Nanobody binding to a DUF892 family protein from Paenimyroides viscosum

The target is a DUF892 family protein from Paenimyroides viscosum, possibly a single domain of it: MEKNNSHSELEKFFLDALQDIYYAEGKIEESLAKIKQKATSEELQEAIEDHELVTKKQILRLEKVFKLLGEEAKKKKCDAIDGILKEVDEMVKSTKDGSMTRDVAIIIGSQKVEHYEIATYGGLVQIAITLGHEKVADLLETTLDEEEETDYLLTEIAEEHVNFEAAEE

The starting binder is a nanobody, numbered sequentially along its chain: EVQLVESGGGLVQPGGSLRLSCAASGFSIINFAMSWVRQAPGKGLEWVSYIGGRRGTTNYADSVKGRFTISRDNSKNTLYLQMNSLRAEDTASYYCARGFAATGLFRVWGQGTLVTVSS

Modelled complex:
Amino acid sequence: MEKNNSHSELEKFFLDALQDIYYAEGKIEESLAKIKQKATSEELQEAIEDHELVTKKQILRLEKVFKLLGEEAKKKKCDAIDGILKEVDEMVKSTKDGSMTRDVAIIIGSQKVEHYEIATYGGLVQIAITLGHEKVADLLETTLDEEEETDYLLTEIAEEHVNFEAAEE
Amino acid sequence: EVQLVESGGGLVQPGGSLRLSCAASGFSIINFAMSWVRQAPGKGLEWVSYIGGRRGTTNYADSVKGRFTISRDNSKNTLYLQMNSLRAEDTASYYCARGFAATGLFRVWGQGTLVTVSS
């Protein structure tokens, strides 16, 4: 009779963490939409535009995760992402509009966000596996792959072009 | 320069098999999501299969699931599509592409390789 909706301590932690990252993805998507307009390098503009679209799909993927778990897709305020995004905005604002140095700030800020997500999704994938939520783990691992790729791409853009150009400003 | 070159297409009978290859240069395929996309004559593009970056997660369109297998050899920087139990509806130009299947946004493409499934 009783379907176990209130589970182990780990299951409750997992749900809370999913709600936290669900909030975070919404805030990240909003930030990407703004930051896209501030980048100067075409290569960086394209990377941000592409990642904004990926993030929108990741939000839908999290909603599918909640559905598979039989849980409501609720957001839980994530202080960590709010703080990271605030600092990214401040760092970008401190640079000259149209400069390559602003692109450096955007890359560093974006990579801080990516590494927050990589850490979070890396932990969540393993928890999902442990709890036996195999389809959920596959979905979360897909997002983890996407964040790792974006982080690598941003490093490439910085190292091959943007940092050198900024140093000449 | 970033480049993708497909090979391995040809004429095959229904029920047959083919293996397509995609040689990548100018980037390491382990770091990027890679897809196979096909276009049947007179039709639009259809995503076929995806392999993720470092973790190598795979996914398949329902139309090919169980018959096609995507894989890669990172040491050769080469992507593969093993196609088994081929059907006439698999006839298409097959393209290797870099990008995320979820968005359908592919910025790097190969020239394609033609697969014809016919008696």

All structures and binding effects here come from computational predictions of the complex, and none are measured.

F32K/R55K changes two loops of the binder. Phe32 in CDR1 rests against target Glu149, Tyr152 and Leu153. Arg55 in CDR2 lies along target Glu141, Leu144 and Asp145, with a backbone hydrogen bond to Asp145 and a salt bridge to Glu148. Following these mutations, the target is predicted to be bound far worse than by the parent, here the starting design. The variant has no reliable placement. Lysine offers neither an aromatic face nor arginine's broad hydrogen-bonding group, and either loss could matter.

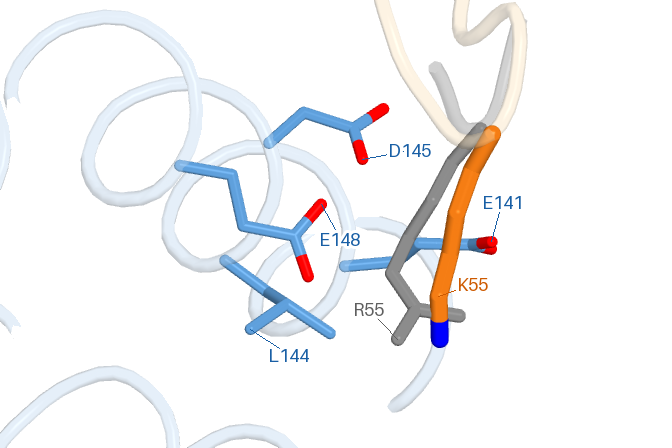
R55K near target Glu141, Leu144, Asp145 and Glu148, with the old side chain gray, the new one orange and target residues blue. In every panel, a dashed line is a polar contact in that particular model; some don't hold up in repeat predictions, and the text doesn't count them.

A102S adds a hydroxyl to a CDR3 alanine that touches target Lys57. The variant is predicted to bind about as well as the parent and is not kept. Ser102 hydrogen-bonds to target Glu146, and binder Arg55 gains a salt bridge to target Asp145. These bonds may only repay the cost of taking polar groups out of water.

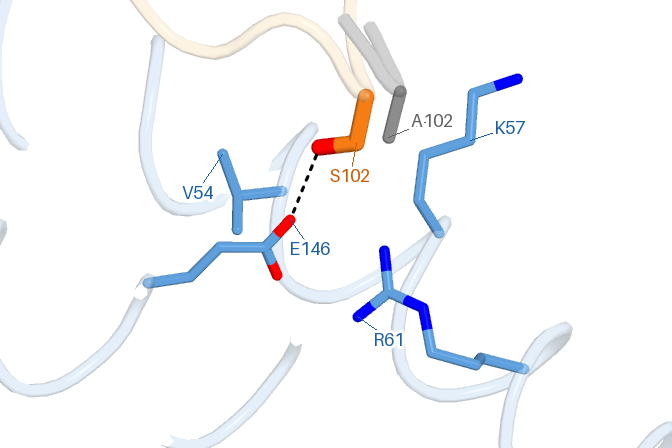
A102S with target Val54, Lys57, Arg61 and Glu146.

G53L/T103D replaces CDR2 Gly53, which grazes target Asp145, and CDR3 Thr103, which sits on target Leu53 and Val54. In this model, the pair appears to leave the binder worse at binding, and the parent stays. The docking is uncertain. Leucine could crowd the CDR2 loop, while aspartate would bring a charge onto a hydrophobic patch.

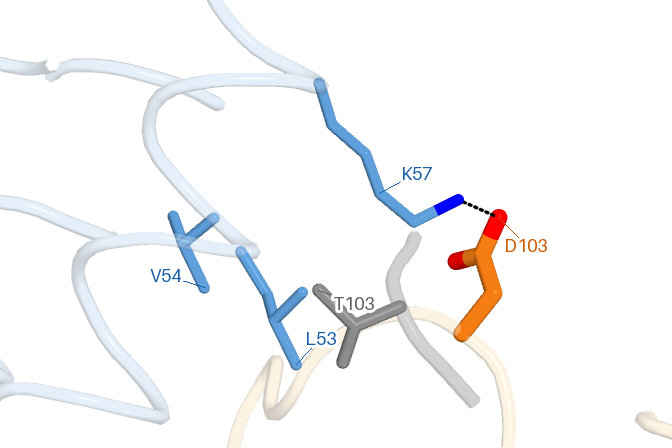
T103D with target Leu53, Val54 and Lys57.

N31I/F32N alters neighbors in CDR1, where Asn31 leans on target Tyr152 and Phe32 covers target Glu149, Tyr152 and Leu153. Its predicted effect is to reduce binding sharply, so it is dropped. No dependable complex emerges. Losing the aromatic ring is a plausible cause, though the isoleucine may contribute.

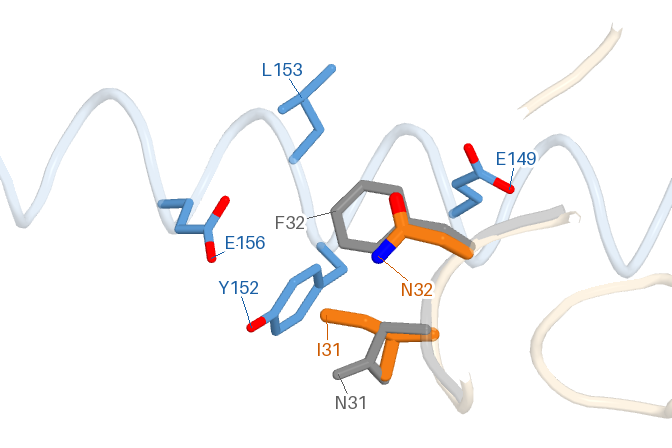
N31I/F32N laid onto the parent's pose, with target Glu149, Tyr152, Leu153 and Glu156.

G53T puts a branched side chain on the CDR2 glycine at the edge of target Asp145. Predicted binding deteriorates versus the parent, which is retained. The model cannot place the variant with confidence. Since leucine here was also part of a poorer variant, the loop may need glycine's small size or backbone freedom.

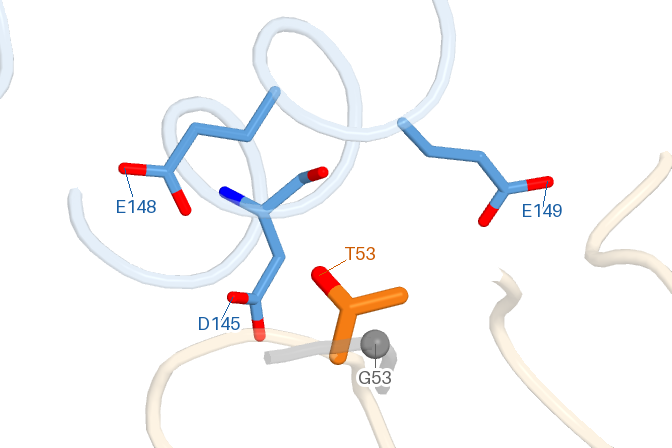
G53T laid onto the parent's pose, with target Asp145, Glu148 and Glu149.

F32H swaps the binder's phenyl ring against target Glu149, Tyr152 and Leu153 for an imidazole. Once it is introduced, the nanobody is expected to be a weaker binder, and the mutation is set aside. Its position on the target is unresolved. Histidine is smaller and more polar, which suggests that this site needs a large hydrophobic ring.

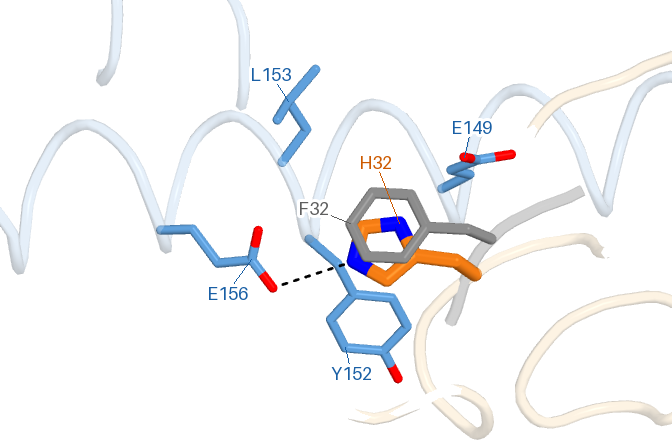
F32H with target Glu149, Tyr152, Leu153 and Glu156.

G56D places an acid in CDR2, at a glycine that only brushes target Asp145. Following this mutation, the target is predicted to be bound worse than by the parent, so Gly56 stays. With no trustworthy pose, contacts cannot explain the result. Repulsion from the acidic helix and strain in the loop are both possible.

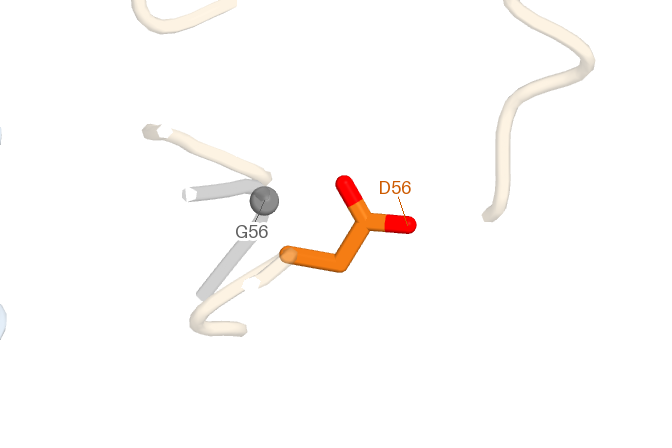
Close-up of G56D, with no target residue near enough to be drawn.

G52K/T57S changes two CDR2 residues. Gly52 has marginal contact with target Asp145, while Thr57 rests on target Glu141 and hydrogen-bonds to Asp145. The variant binds worse in the prediction and is discarded. Its binding mode is uncertain. Lysine may not fit where glycine was, despite its suitable charge, and serine gives up threonine's methyl group.

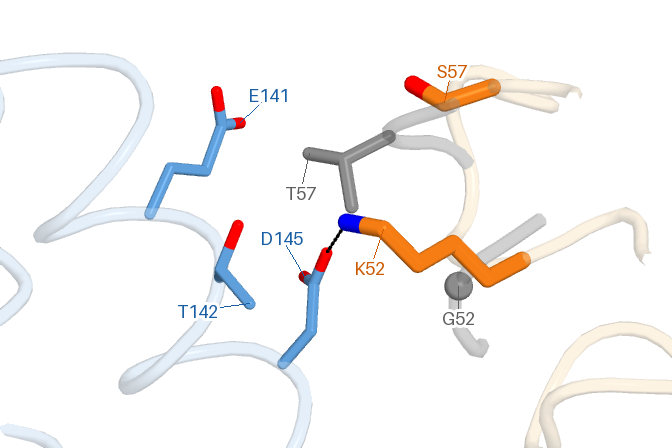
G52K/T57S with target Glu141, Thr142 and Asp145.

R55S/F100H shortens the CDR2 arginine that pairs with target Glu148 and replaces CDR3 Phe100, which lies against target Val54, Glu146 and Glu149. In this model, the mutations appear to leave the binder far worse at binding, and neither is kept. No convincing pose is found. The variant probably gives up both a salt bridge and hydrophobic packing, in unknown proportions.

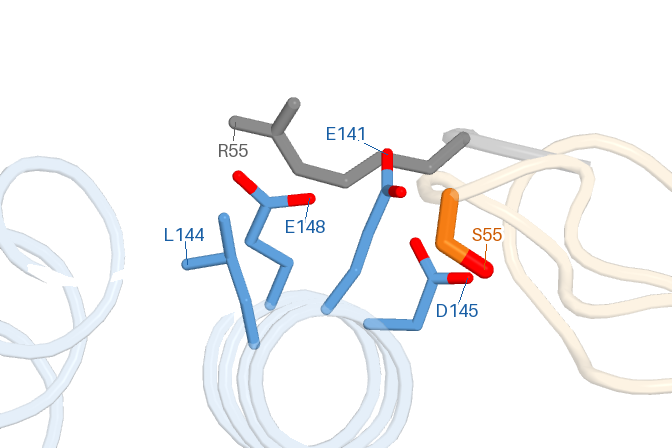
R55S laid onto the parent's pose, with target Glu141, Leu144, Asp145 and Glu148.

T103V exchanges a hydroxyl for a methyl at the CDR3 threonine on target Leu53 and Val54. Its predicted effect is to improve binding greatly, and the variant becomes the parent. Val103 nestles against target Val54 and Lys57. Elsewhere, binder Arg55 trades packing on target Asp145 for a salt bridge, and binder Arg107 gains one to target Glu46. Binder Thr57 loses its hydrogen bond, and binder Ala102 leaves target Lys57. Valine has nearly threonine's shape, so the likely benefit is a fully nonpolar side chain on a hydrophobic patch.

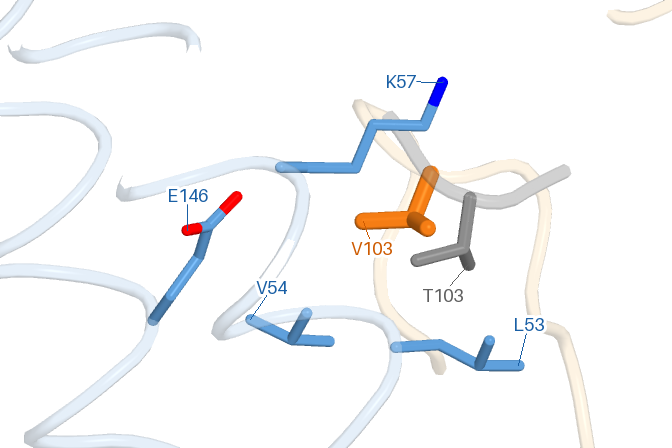
T103V with target Leu53, Val54, Lys57 and Glu146.

R98L removes the CDR3 arginine that forms a salt bridge with target Glu156. Predicted binding deteriorates steeply versus the new parent, so Arg98 stays. The variant cannot be docked reliably. Leucine cannot pair with the glutamate, and the arginine may also help support the loop from its base.

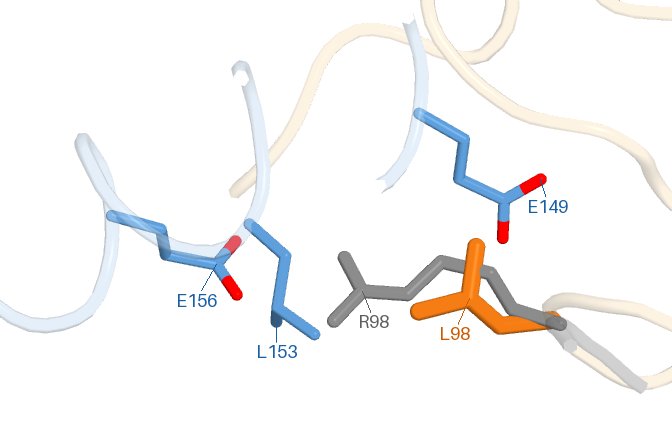
R98L laid onto the parent's pose, with target Glu149, Leu153 and Glu156.

F32Y adds a hydroxyl to the CDR1 ring that contacts target Glu149, Tyr152 and Leu153. With it, the nanobody is expected to be neither a tighter nor a weaker binder, and the parent is unchanged. Tyr32 keeps target Glu149 and Leu153, loses Tyr152, and touches and hydrogen-bonds to Glu156. Binder Thr57 regains its bond to target Asp145. Tyrosine probably succeeds in standing in for phenylalanine because, unlike histidine, it retains the six-membered ring.

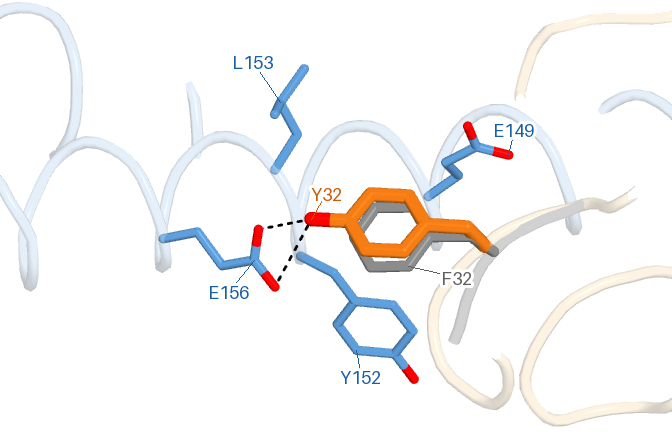
F32Y with target Glu149, Tyr152, Leu153 and Glu156.

R107L replaces the CDR3 arginine that bridges to target Glu46 and Asp50. Following this mutation, the target is predicted to be bound far worse than by the parent, and Arg107 is retained. Leu107 makes only glancing contact with target Asp50 and Leu153. It likely lacks both the reach and the charge that this acidic pair calls for.

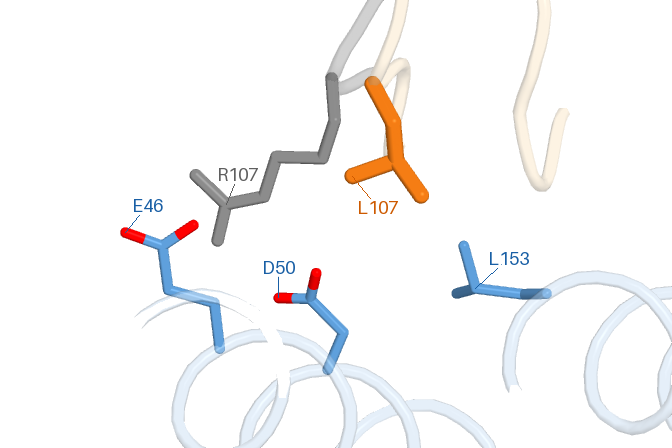
R107L with target Glu46, Asp50 and Leu153.

L105N puts an amide in place of the CDR3 leucine lying on target Asp50 and Leu53. The variant is predicted to bind far worse and is not carried forward. The model gives no firm placement. Asparagine is similar in size but polar, so the loss probably reflects poorer hydrophobic cover of target Leu53.

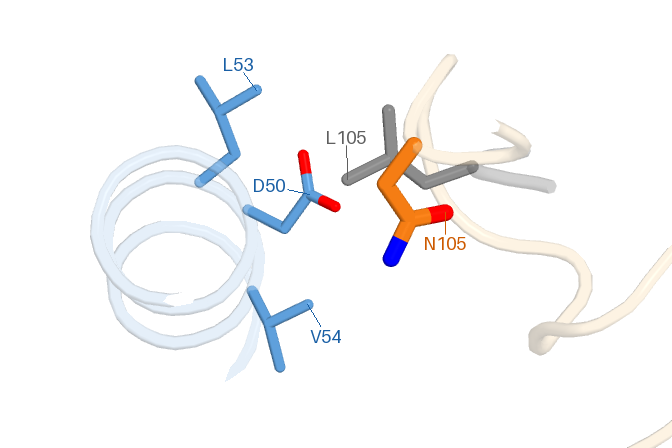
L105N with target Asp50, Leu53 and Val54.

F27N changes a CDR1 phenylalanine that just reaches target Glu156. In this model, it appears to leave the binder no better or worse at binding, so the parent stays. Asn27 sits against target Glu156 and hydrogen-bonds to it and to Glu160, which also bonds to the backbone of binder Glu1. At the rim of the interface, competition from water may make such bonds worth little.

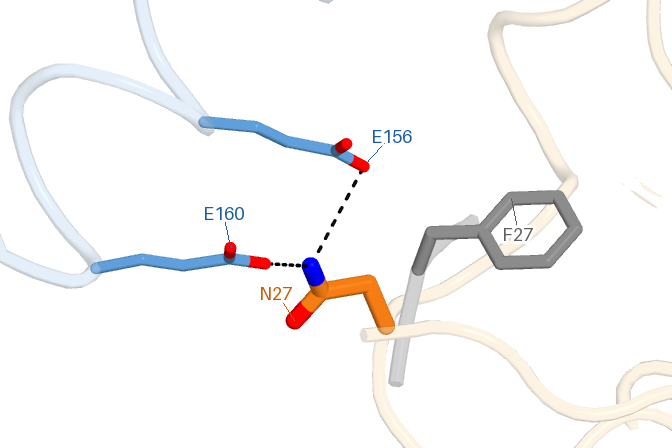
F27N with target Glu156 and Glu160.

T57R lengthens a CDR2 residue that, in this parent, only skims target Glu141 and Asp145. Its predicted effect is to improve binding, and it joins T103V in the parent. Arg57 forms salt bridges with target Asp138, Glu141 and Asp145, lies against Glu141, and hydrogen-bonds to the Asp138 backbone. These acids sit on successive turns of a helix, and a long, positive side chain seems well suited to span them.

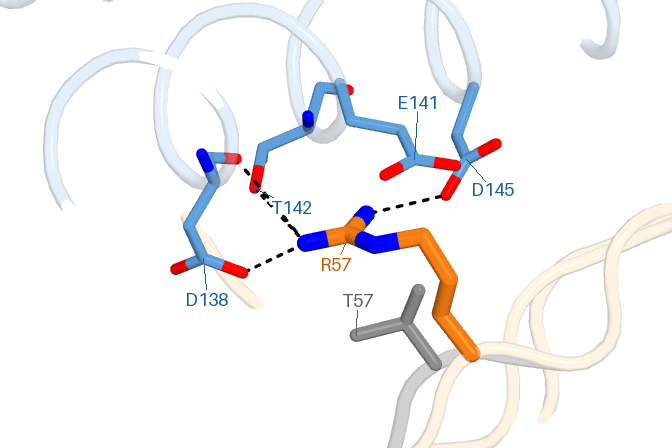
T57R with target Asp138, Glu141, Thr142 and Asp145.

R55L/R57D replaces both CDR2 arginines. Arg55 pairs with target Glu141, Asp145 and Glu148 and touches Leu144, while Arg57 pairs with target Asp138, Glu141 and Asp145. Predicted binding deteriorates severely versus the parent, and both arginines stay. Leu55 hardly reaches its former acidic partners, and Asp57 sits close to the like charge of target Asp145. Lost attraction and added repulsion probably combine, though their shares cannot be separated.

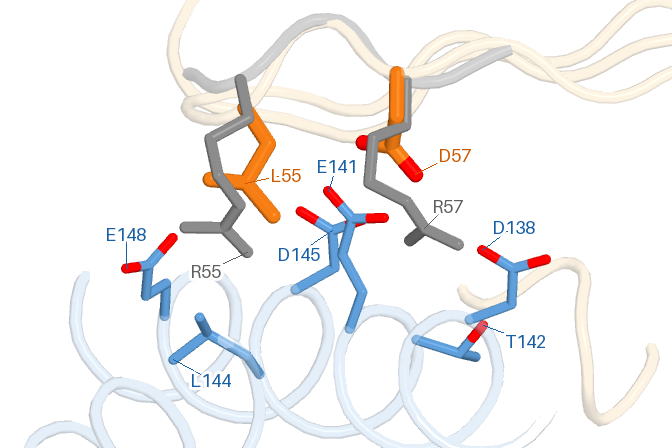
R55L/R57D with target Asp138, Glu141, Thr142, Leu144, Asp145 and Glu148.

A33G/L105I trims CDR1 Ala33, whose backbone hydrogen-bonds to target Glu149, and reshapes CDR3 Leu105, which now contacts only target Asp50. Once the pair is introduced, the nanobody is expected to be a tighter binder, and both mutations are kept. Gly33 preserves the backbone bond, and Ile105 reaches target Leu53 as well as Asp50. Binder Tyr50 and the backbone of binder Gly53 gain hydrogen bonds to target Glu149, while binder Phe32 loses a contact with target Glu156. Removing the methyl may make room around Glu149, and isoleucine may fit its patch better, but neither mutation is tested alone.

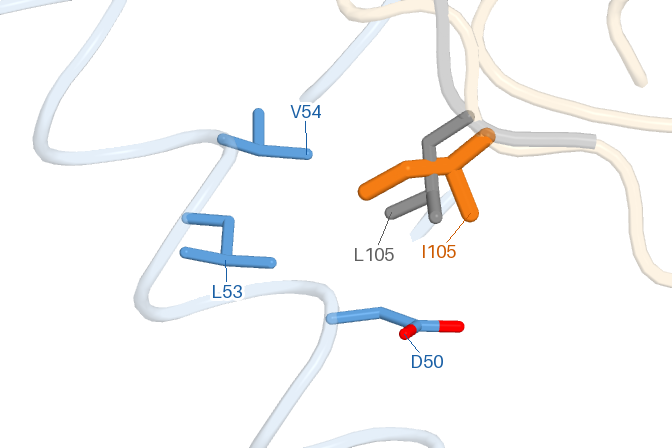
L105I with target Asp50, Leu53 and Val54.

The best design overall is A33G/T57R/T103V/L105I, which has a confidently modelled interface and is predicted to bind far better than the starting nanobody: EVQLVESGGGLVQPGGSLRLSCAASGFSIINFGMSWVRQAPGKGLEWVSYIGGRRGRTNYADSVKGRFTISRDNSKNTLYLQMNSLRAEDTASYYCARGFAAVGIFRVWGQGTLVTVSS

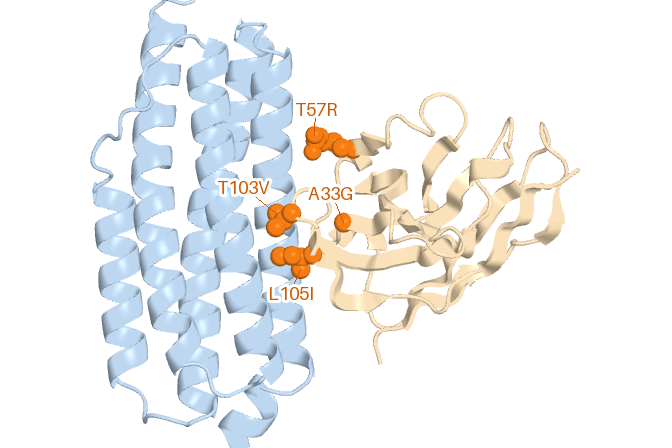
The final complex, with the target pale blue, the binder pale orange and side chains that differ from the start as orange spheres.

On this acidic, helical surface, the predictions favor arginines that can reach the target's carboxylates. Binder Arg55 and Arg57 cover the stretch from target Asp138 to Glu148, binder Arg98 meets target Glu156, and binder Arg107 meets target Glu46 and Asp50. The evidence is direct at positions 57, 98 and 107, whereas Arg55 is only ever replaced alongside another mutation.

They also favor nonpolar side chains over the target's hydrophobic patches: valine at binder position 103 and isoleucine or leucine at 105, against target Leu53 and Val54. Binder Phe100 also packs on target Val54, though its role is not isolated. Binder position 32 suits phenylalanine or tyrosine beside target Leu153. In the best design, target Glu149 is held by binder Tyr50 and the backbones of binder Gly33 and Gly53.

The modelled results argue against removing the arginines, putting strongly polar residues on the hydrophobic patches, adding acids to CDR2, or enlarging its glycines at 53 and 56, and possibly 52. Extra hydrogen bonds from binder positions 27, 32 and 102 are tolerated but bring no predicted gain.